Biochemist: How does a protein grip a surface crowded with lysine and arginine, whose flexible, charged side chains are so comfortable in water? That is the problem posed by this RelE/ParE family toxin, from a type II toxin-antitoxin system in Bacillales.

The target sequence is: MPEYKVKIRKPAAKYYEKLPAKLKNKVKDVINQLRENPYAIPNVKPLEGSEHDDFRIRIGSLRLLYRIQNNTLIIIVLDLGPRGDIYK

The starting minibinder, of 90 residues, is: MSKKKKFEEEEEEIFGDLKFLISLLKKNKGDKSDVRFYVMLHINNYESLPYEDLSEKNREVLDILRRYQKDKNADFDKFLKKLEEVYKKY

Backbone model:
Amino acid sequence: MPEYKVKIRKPAAKYYEKLPAKLKNKVKDVINQLRENPYAIPNVKPLEGSEHDDFRIRIGSLRLLYRIQNNTLIIIVLDLGPRGDIYK
Amino acid sequence: MSKKKKFEEEEEEIFGDLKFLISLLKKNKGDKSDVRFYVMLHINNYESLPYEDLSEKNREVLDILRRYQKDKNADFDKFLKKLEEVYKKY
Repeated sequence: MPEYKVKIRKPAAKYYEKLPAKLKNKVKDVINQLRENPYAIPNVKPLEGSEHDDFRIRIGSLRLLYRIQNNTLIIIVLDLGPRGDIYK
Repeated sequence: MSKKKKFEEEEEEIFGDLKFLISLLKKNKGDKSDVRFYVMLHINNYESLPYEDLSEKNREVLDILRRYQKDKNADFDKFLKKLEEVYKKY
């Protein structure tokens, strides 16, 4: 079973670092699920109008935006933030 | 810009980001899960750069990071000291 490599944009990494441990654990759990199978995770919403395979998922009070690059098996975390702040 | 020059700029940026990684590791010393998460993310920045083509300093960094990830019982203080020594060396 192929495993995806996860990369993260620096602003998203800085936001993650400031989170309380409970929320950090939830984010890590989602990222690990994405690494194992990005298409098996529930409650994912694709971003309409994107020329890339971009998605968003709710993690408690947060939203995670990510991109799947299937040709290279890479997932890029594009943004992480409070709900409503990632894409208006 | 030549492909060789672009490659060198990319690996210089990754090496520079080691300062940020070291800062994160120090802040999160008591949380091994978080430490390993940050190490994984830095390793993945090398994904598009063949190991055999990396500079000596980036090969040293990547080897140290991979050894830490393979050893679930690795000594964090020794690991961090090695990273700091490589960063200072160059």

Structural biologist: The structures and binding effects are all predictions, so experiments might show something different. Each step is compared with the reference, the best design so far.

Biochemist: The start has no reliable bound pose, so its contacts are unknown. Say whether L24H, in binder helix 2, raises predicted binding.

Structural biologist: It doesn't; it lowers it. The pose stays uncertain, leaving no contacts to explain why.

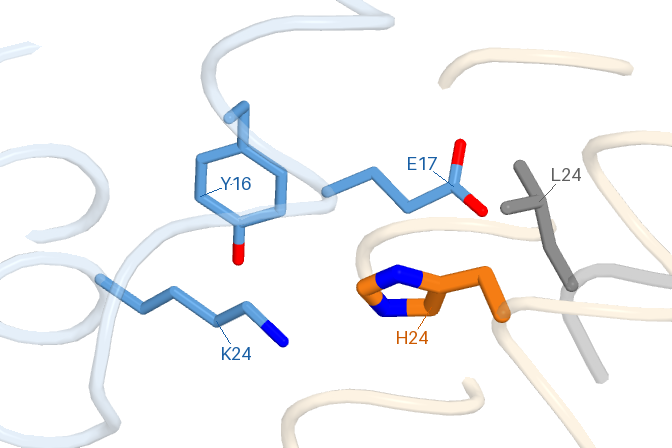
L24H, with the old side chain gray, the new one orange, and target Tyr16, Glu17 and Lys24 blue. Throughout, dashed lines are the polar contacts of just the one model drawn; some don't hold up in repeat predictions, and the text doesn't count them.

Biochemist: Is predicted binding better after F37D, in helix 3, or not?

Structural biologist: It's worse. An aromatic ring gives way to a small acid, but neither design docks convincingly.

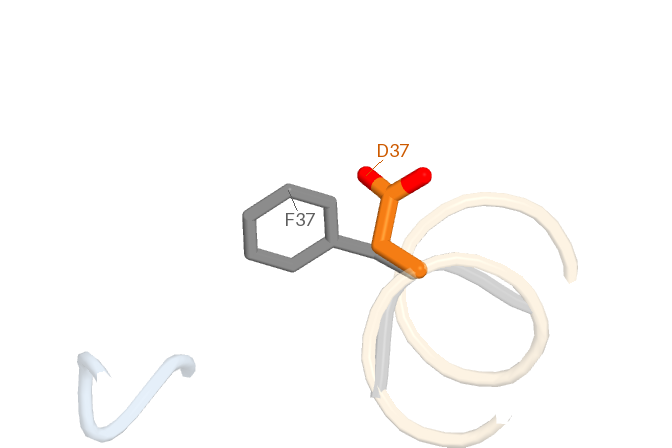
F37D, with the old binder laid onto the new pose and no target residue close enough to draw.

Biochemist: Classify the modelled effect of L41S, also in helix 3: enhancing, neutral or detrimental?

Structural biologist: Detrimental. Serine offers less nonpolar surface and favors helices less, though without a dependable pose the cause is a guess.

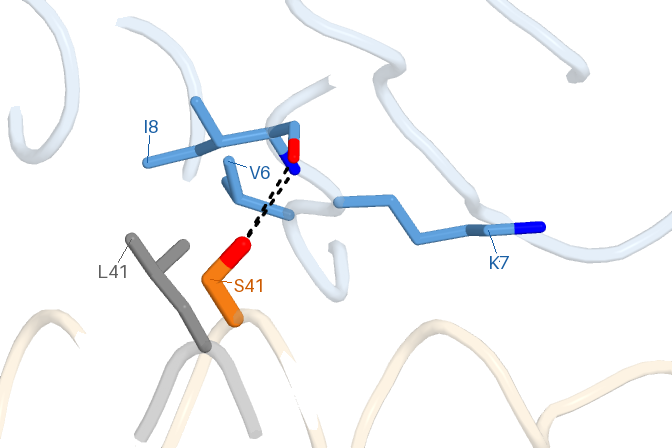
L41S with target Val6, Lys7 and Ile8.

Biochemist: Does I14E, in a binder loop, raise predicted binding?

Structural biologist: It does, and it becomes the reference. A credible pose appears, with binder Glu14 just grazing target Lys10. An acid may suit these basic surroundings better than a hydrocarbon.

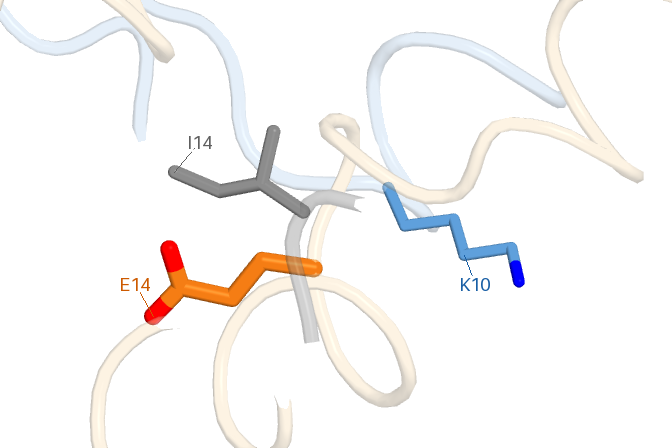
I14E with target Lys10, the old binder laid onto the new pose.

Biochemist: Binder Phe20, in helix 2, rests against target Lys10 and Lys14. Is computed binding better after F20E?

Structural biologist: No, far worse, and the pose becomes uncertain. The ring probably covers the lysines' hydrocarbon stems, a job that opposite charge can't replace.

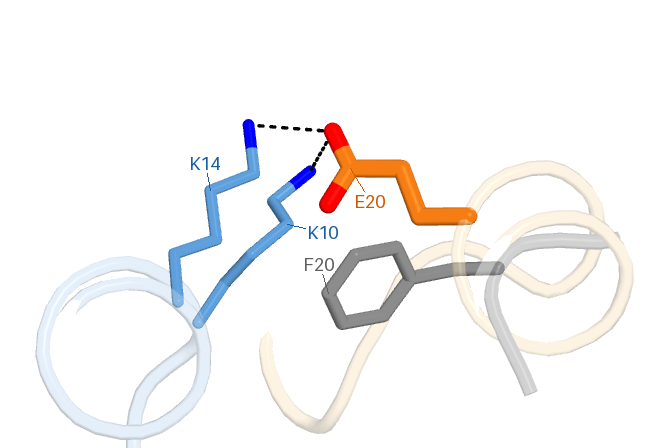
F20E with target Lys10 and Lys14.

Biochemist: Binder Asn44, in helix 3, lies against target strand residues Lys5 and Val6, hydrogen bonding to the valine's backbone. How would you classify N44D?

Structural biologist: Strongly enhancing in the prediction, so it joins the reference. Asp44 keeps those contacts and adds a salt bridge to target Arg35, while binder Ser48 meets target Ile74. Adding charge with little change in shape plausibly helps.

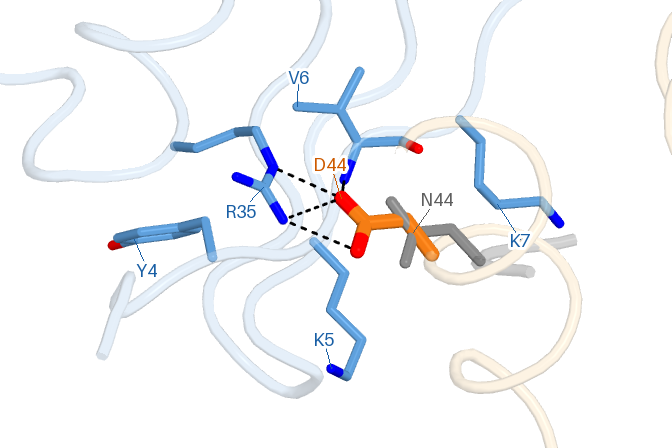
N44D with target Tyr4, Lys5, Val6, Lys7 and Arg35.

Biochemist: Binder Glu8, in helix 1, has no lasting target contact. Say whether E8Y raises expected binding.

Structural biologist: It doesn't; binding is flat, and the reference stands. Tyrosine finds no steady partner either, presumably because this position lies outside the interface.

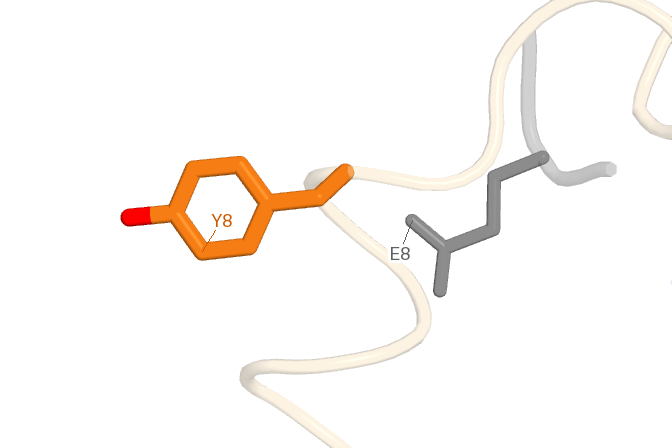
E8Y, with the old binder laid onto the new pose and no target residue close enough to draw.

Biochemist: Binder Glu14 only brushes target Lys10. Is predicted binding better after E14L, or not?

Structural biologist: It's worse. Leucine makes no stable contact. Binder Lys27 gains a salt bridge to target Glu17, but binder Phe15 leaves target Ile8, and binder Phe20 leaves target Lys10 and Lys14. Since isoleucine and leucine both trail glutamate, the acid may help position the nearby rings.

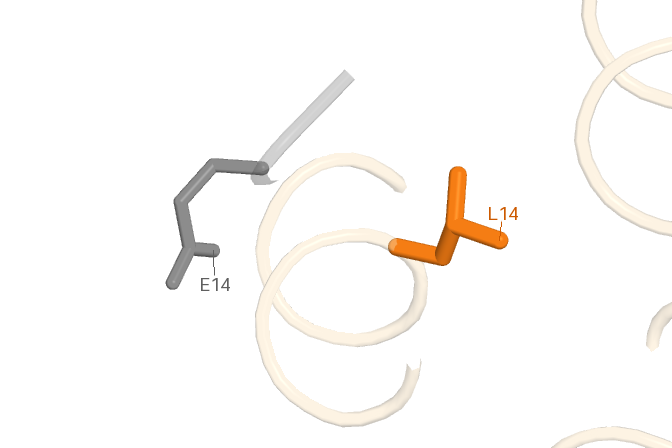
E14L, with the old binder laid onto the new pose and no target residue close enough to draw.

Biochemist: Binder Asn28, in helix 2, skims target Glu17 and Lys24, while binder Ser48, in helix 3, touches target Ile74. Classify the modelled effect of N28A with S48T.

Structural biologist: Enhancing, and both are carried forward. Ala28 has no steady partner, Thr48 reaches target Lys7 as well as Ile74, and binder Lys27 settles against target Glu17. Alanine's helix preference or threonine's extra methyl could contribute, but this step can't separate them.

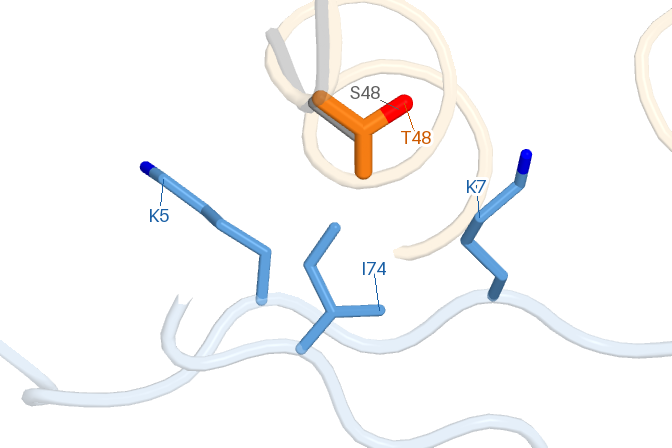
S48T with target Lys5, Lys7 and Ile74.

Biochemist: Binder Phe20 covers target Lys10, Ala13 and Lys14, and binder Phe37 sits against target Tyr16, Lys28 and Ile31. Does F20L with F37L raise predicted binding?

Structural biologist: It lowers it sharply. The leucines keep all those partners except Ala13, so the contacts explain little. Broad, flat rings may fit better at one or both positions.

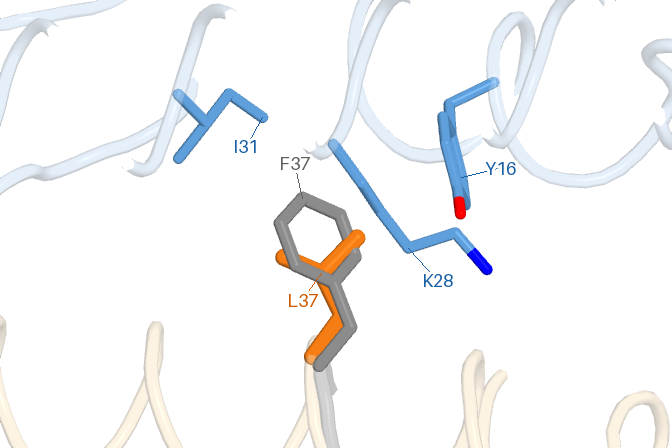
F37L with target Tyr16, Lys28 and Ile31.

Biochemist: Binder loop residue Glu13 grazes target Lys10 and Pro11. Binder Asp34, in helix 3, hydrogen bonds to target Tyr16 and forms salt bridges with target Lys24 and Lys28. Is computed binding better after E13Y with D34V?

Structural biologist: Far worse, with no trustworthy pose. Valine can't sustain that polar network, which is a likely cause, although the tyrosine may share the blame.

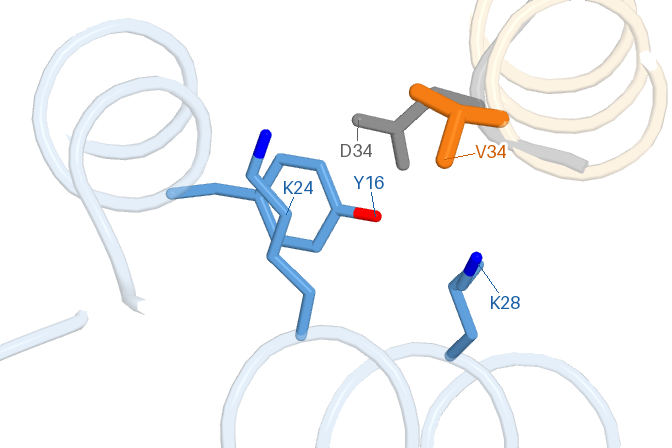
D34V with target Tyr16, Lys24 and Lys28, the variant laid onto the earlier pose.

Biochemist: In the current reference, binder Leu24 leans on target Glu17. Classify L24H in this setting.

Structural biologist: Strongly detrimental to predicted affinity. Histidine touches target Ala13 instead, and binder Lys27 trades its packing against target Glu17 for a salt bridge. Histidine loses in both backgrounds, suggesting that leucine's nonpolar shape fits better.

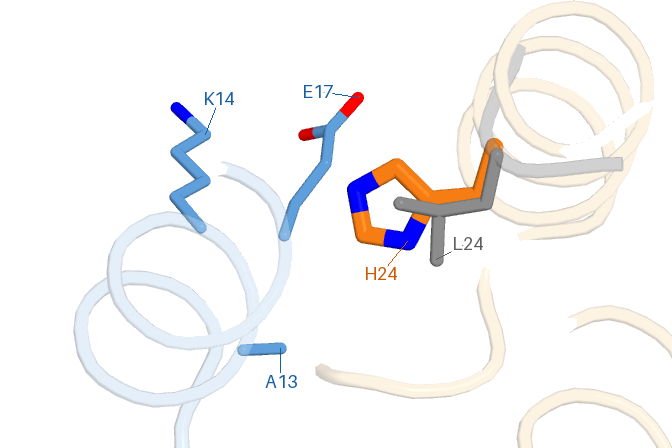
L24H with target Ala13, Lys14 and Glu17.

Biochemist: Take F37V alone, replacing the ring that meets target Tyr16, Lys28 and Ile31. Say whether it raises modelled binding.

Structural biologist: It doesn't; binding drops steeply and no clear pose remains. Valine is hydrophobic, but probably too short to span that patch.

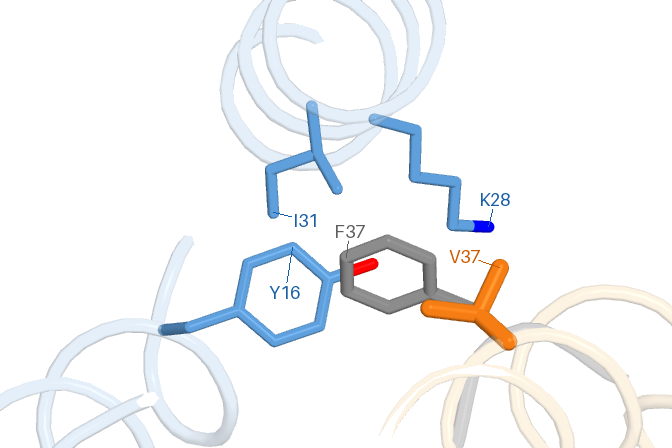
F37V with target Tyr16, Lys28 and Ile31.

Biochemist: Binder Asn45, in helix 3, hardly reaches target Val6 and Lys7. Is predicted binding better after N45T?

Structural biologist: Essentially unchanged, so the swap isn't kept. Threonine makes the same glancing contacts, and binder Asp17 gains packing against target Lys10. Position 45 seems peripheral.

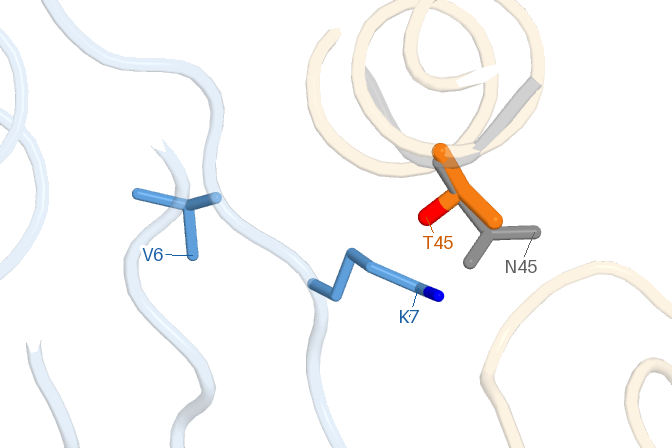
N45T with target Val6 and Lys7.

Biochemist: Binder Asp44 contacts target Lys5, bonds to the Val6 backbone and pairs with Arg35. Is D44G enhancing, neutral or detrimental?

Structural biologist: Neutral in the prediction, and Asp44 stays. Glycine merely brushes target Val6 and Lys7. Binder Glu14 gains a salt bridge to target Arg9 and a backbone hydrogen bond to target Lys10. Binder Phe15 exchanges target Ala13 for Lys7, and binder Asp17 loses its bridge to target Lys10. These shifts may compensate, so the Arg35 bridge looks dispensable here despite the earlier gain from N44D.

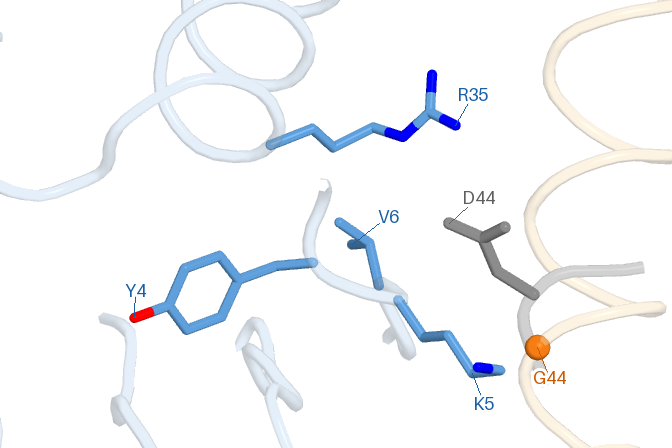
D44G with target Tyr4, Lys5, Val6 and Arg35.

Biochemist: Does F20D with F37A raise expected binding? The first ring covers target Lys10, Ala13 and Lys14, the second Tyr16, Lys28 and Ile31.

Structural biologist: It lowers it greatly, and the pose is unresolved. Lost aromatic packing would fit the other swaps at these positions, though each one's share is unknown.

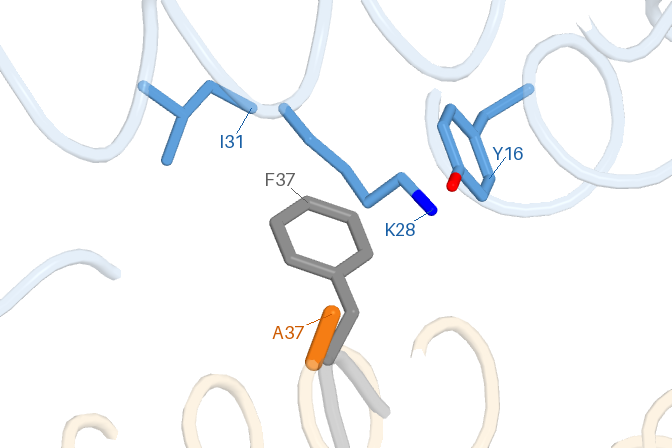
F37A with target Tyr16, Lys28 and Ile31, the variant laid onto the earlier pose.

Biochemist: Binder Phe15, in the loop, nestles against target Ile8 and Ala13, and binder Tyr38, in helix 3, against target Tyr16. Is predicted binding better after F15R with Y38E?

Structural biologist: Much worse, without a reliable pose. Charges probably fit poorly where those rings pack, but either swap could be responsible.

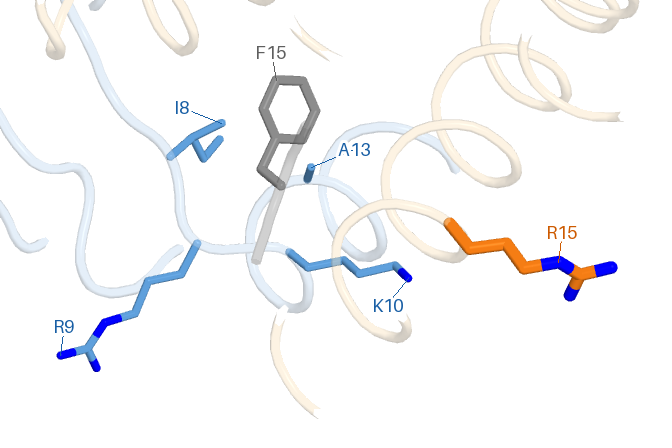
F15R with target Ile8, Arg9, Lys10 and Ala13, the variant laid onto the earlier pose.

Biochemist: Binder Thr48 touches target Lys7 and Ile74. Classify the computed effect of T48Y.

Structural biologist: Neutral, so threonine stays. Tyrosine keeps only Ile74, and binder Asp44 loses its packing against target Val6. Binder Glu14, Phe15 and Asp17 change contacts just as with D44G, so gains and losses may cancel.

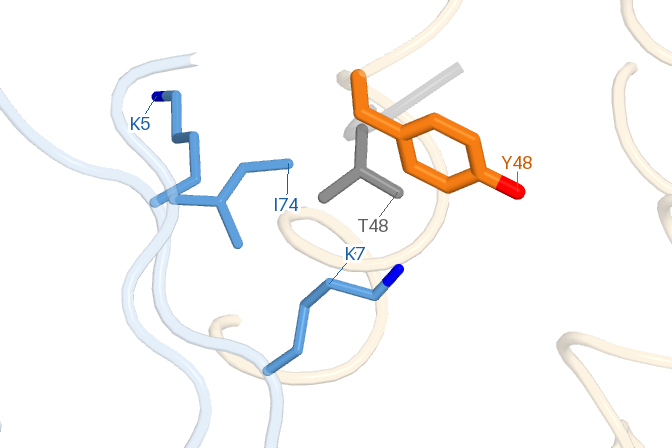
T48Y with target Lys5, Lys7 and Ile74.

Biochemist: Which design is best overall?

Structural biologist: The one carrying I14E, N28A, N44D and S48T. It has a confidently modelled interface and is predicted to bind far better than the start.

Its sequence is: MSKKKKFEEEEEEEFGDLKFLISLLKKAKGDKSDVRFYVMLHIDNYETLPYEDLSEKNREVLDILRRYQKDKNADFDKFLKKLEEVYKKY

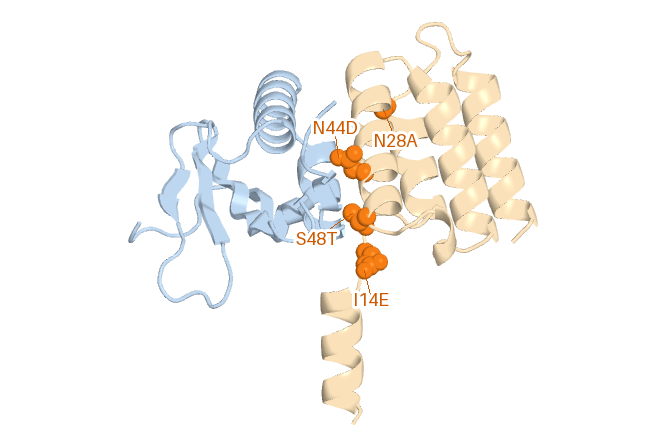
The final complex, with the target pale blue, the binder pale orange and side chains that differ from the start as orange spheres.

Biochemist: What does this target want from a binder, then?

Structural biologist: The predictions favor nonpolar packing bordered by acids. On the binder, that means phenylalanine at 20 against target Lys10, Ala13 and Lys14, phenylalanine at 37 against target Tyr16, Lys28 and Ile31, and leucine at 24. Binder Phe15, Tyr38 and the salt-bridging Asp34 also look worth keeping, though their evidence comes from paired swaps.

They also favor glutamate over isoleucine or leucine at binder position 14, and aspartate over asparagine at 44, where glycine does about as well as aspartate. Binder Asp17 and Glu47 pair with target Lys10 and Lys5 respectively, but no swap tests them. Binder positions 8, 45 and 48 show some tolerance. Avoid shrinking the central rings or trading them for charges: even on this basic surface, the predictions favor acids beside the aromatic contacts rather than in their place.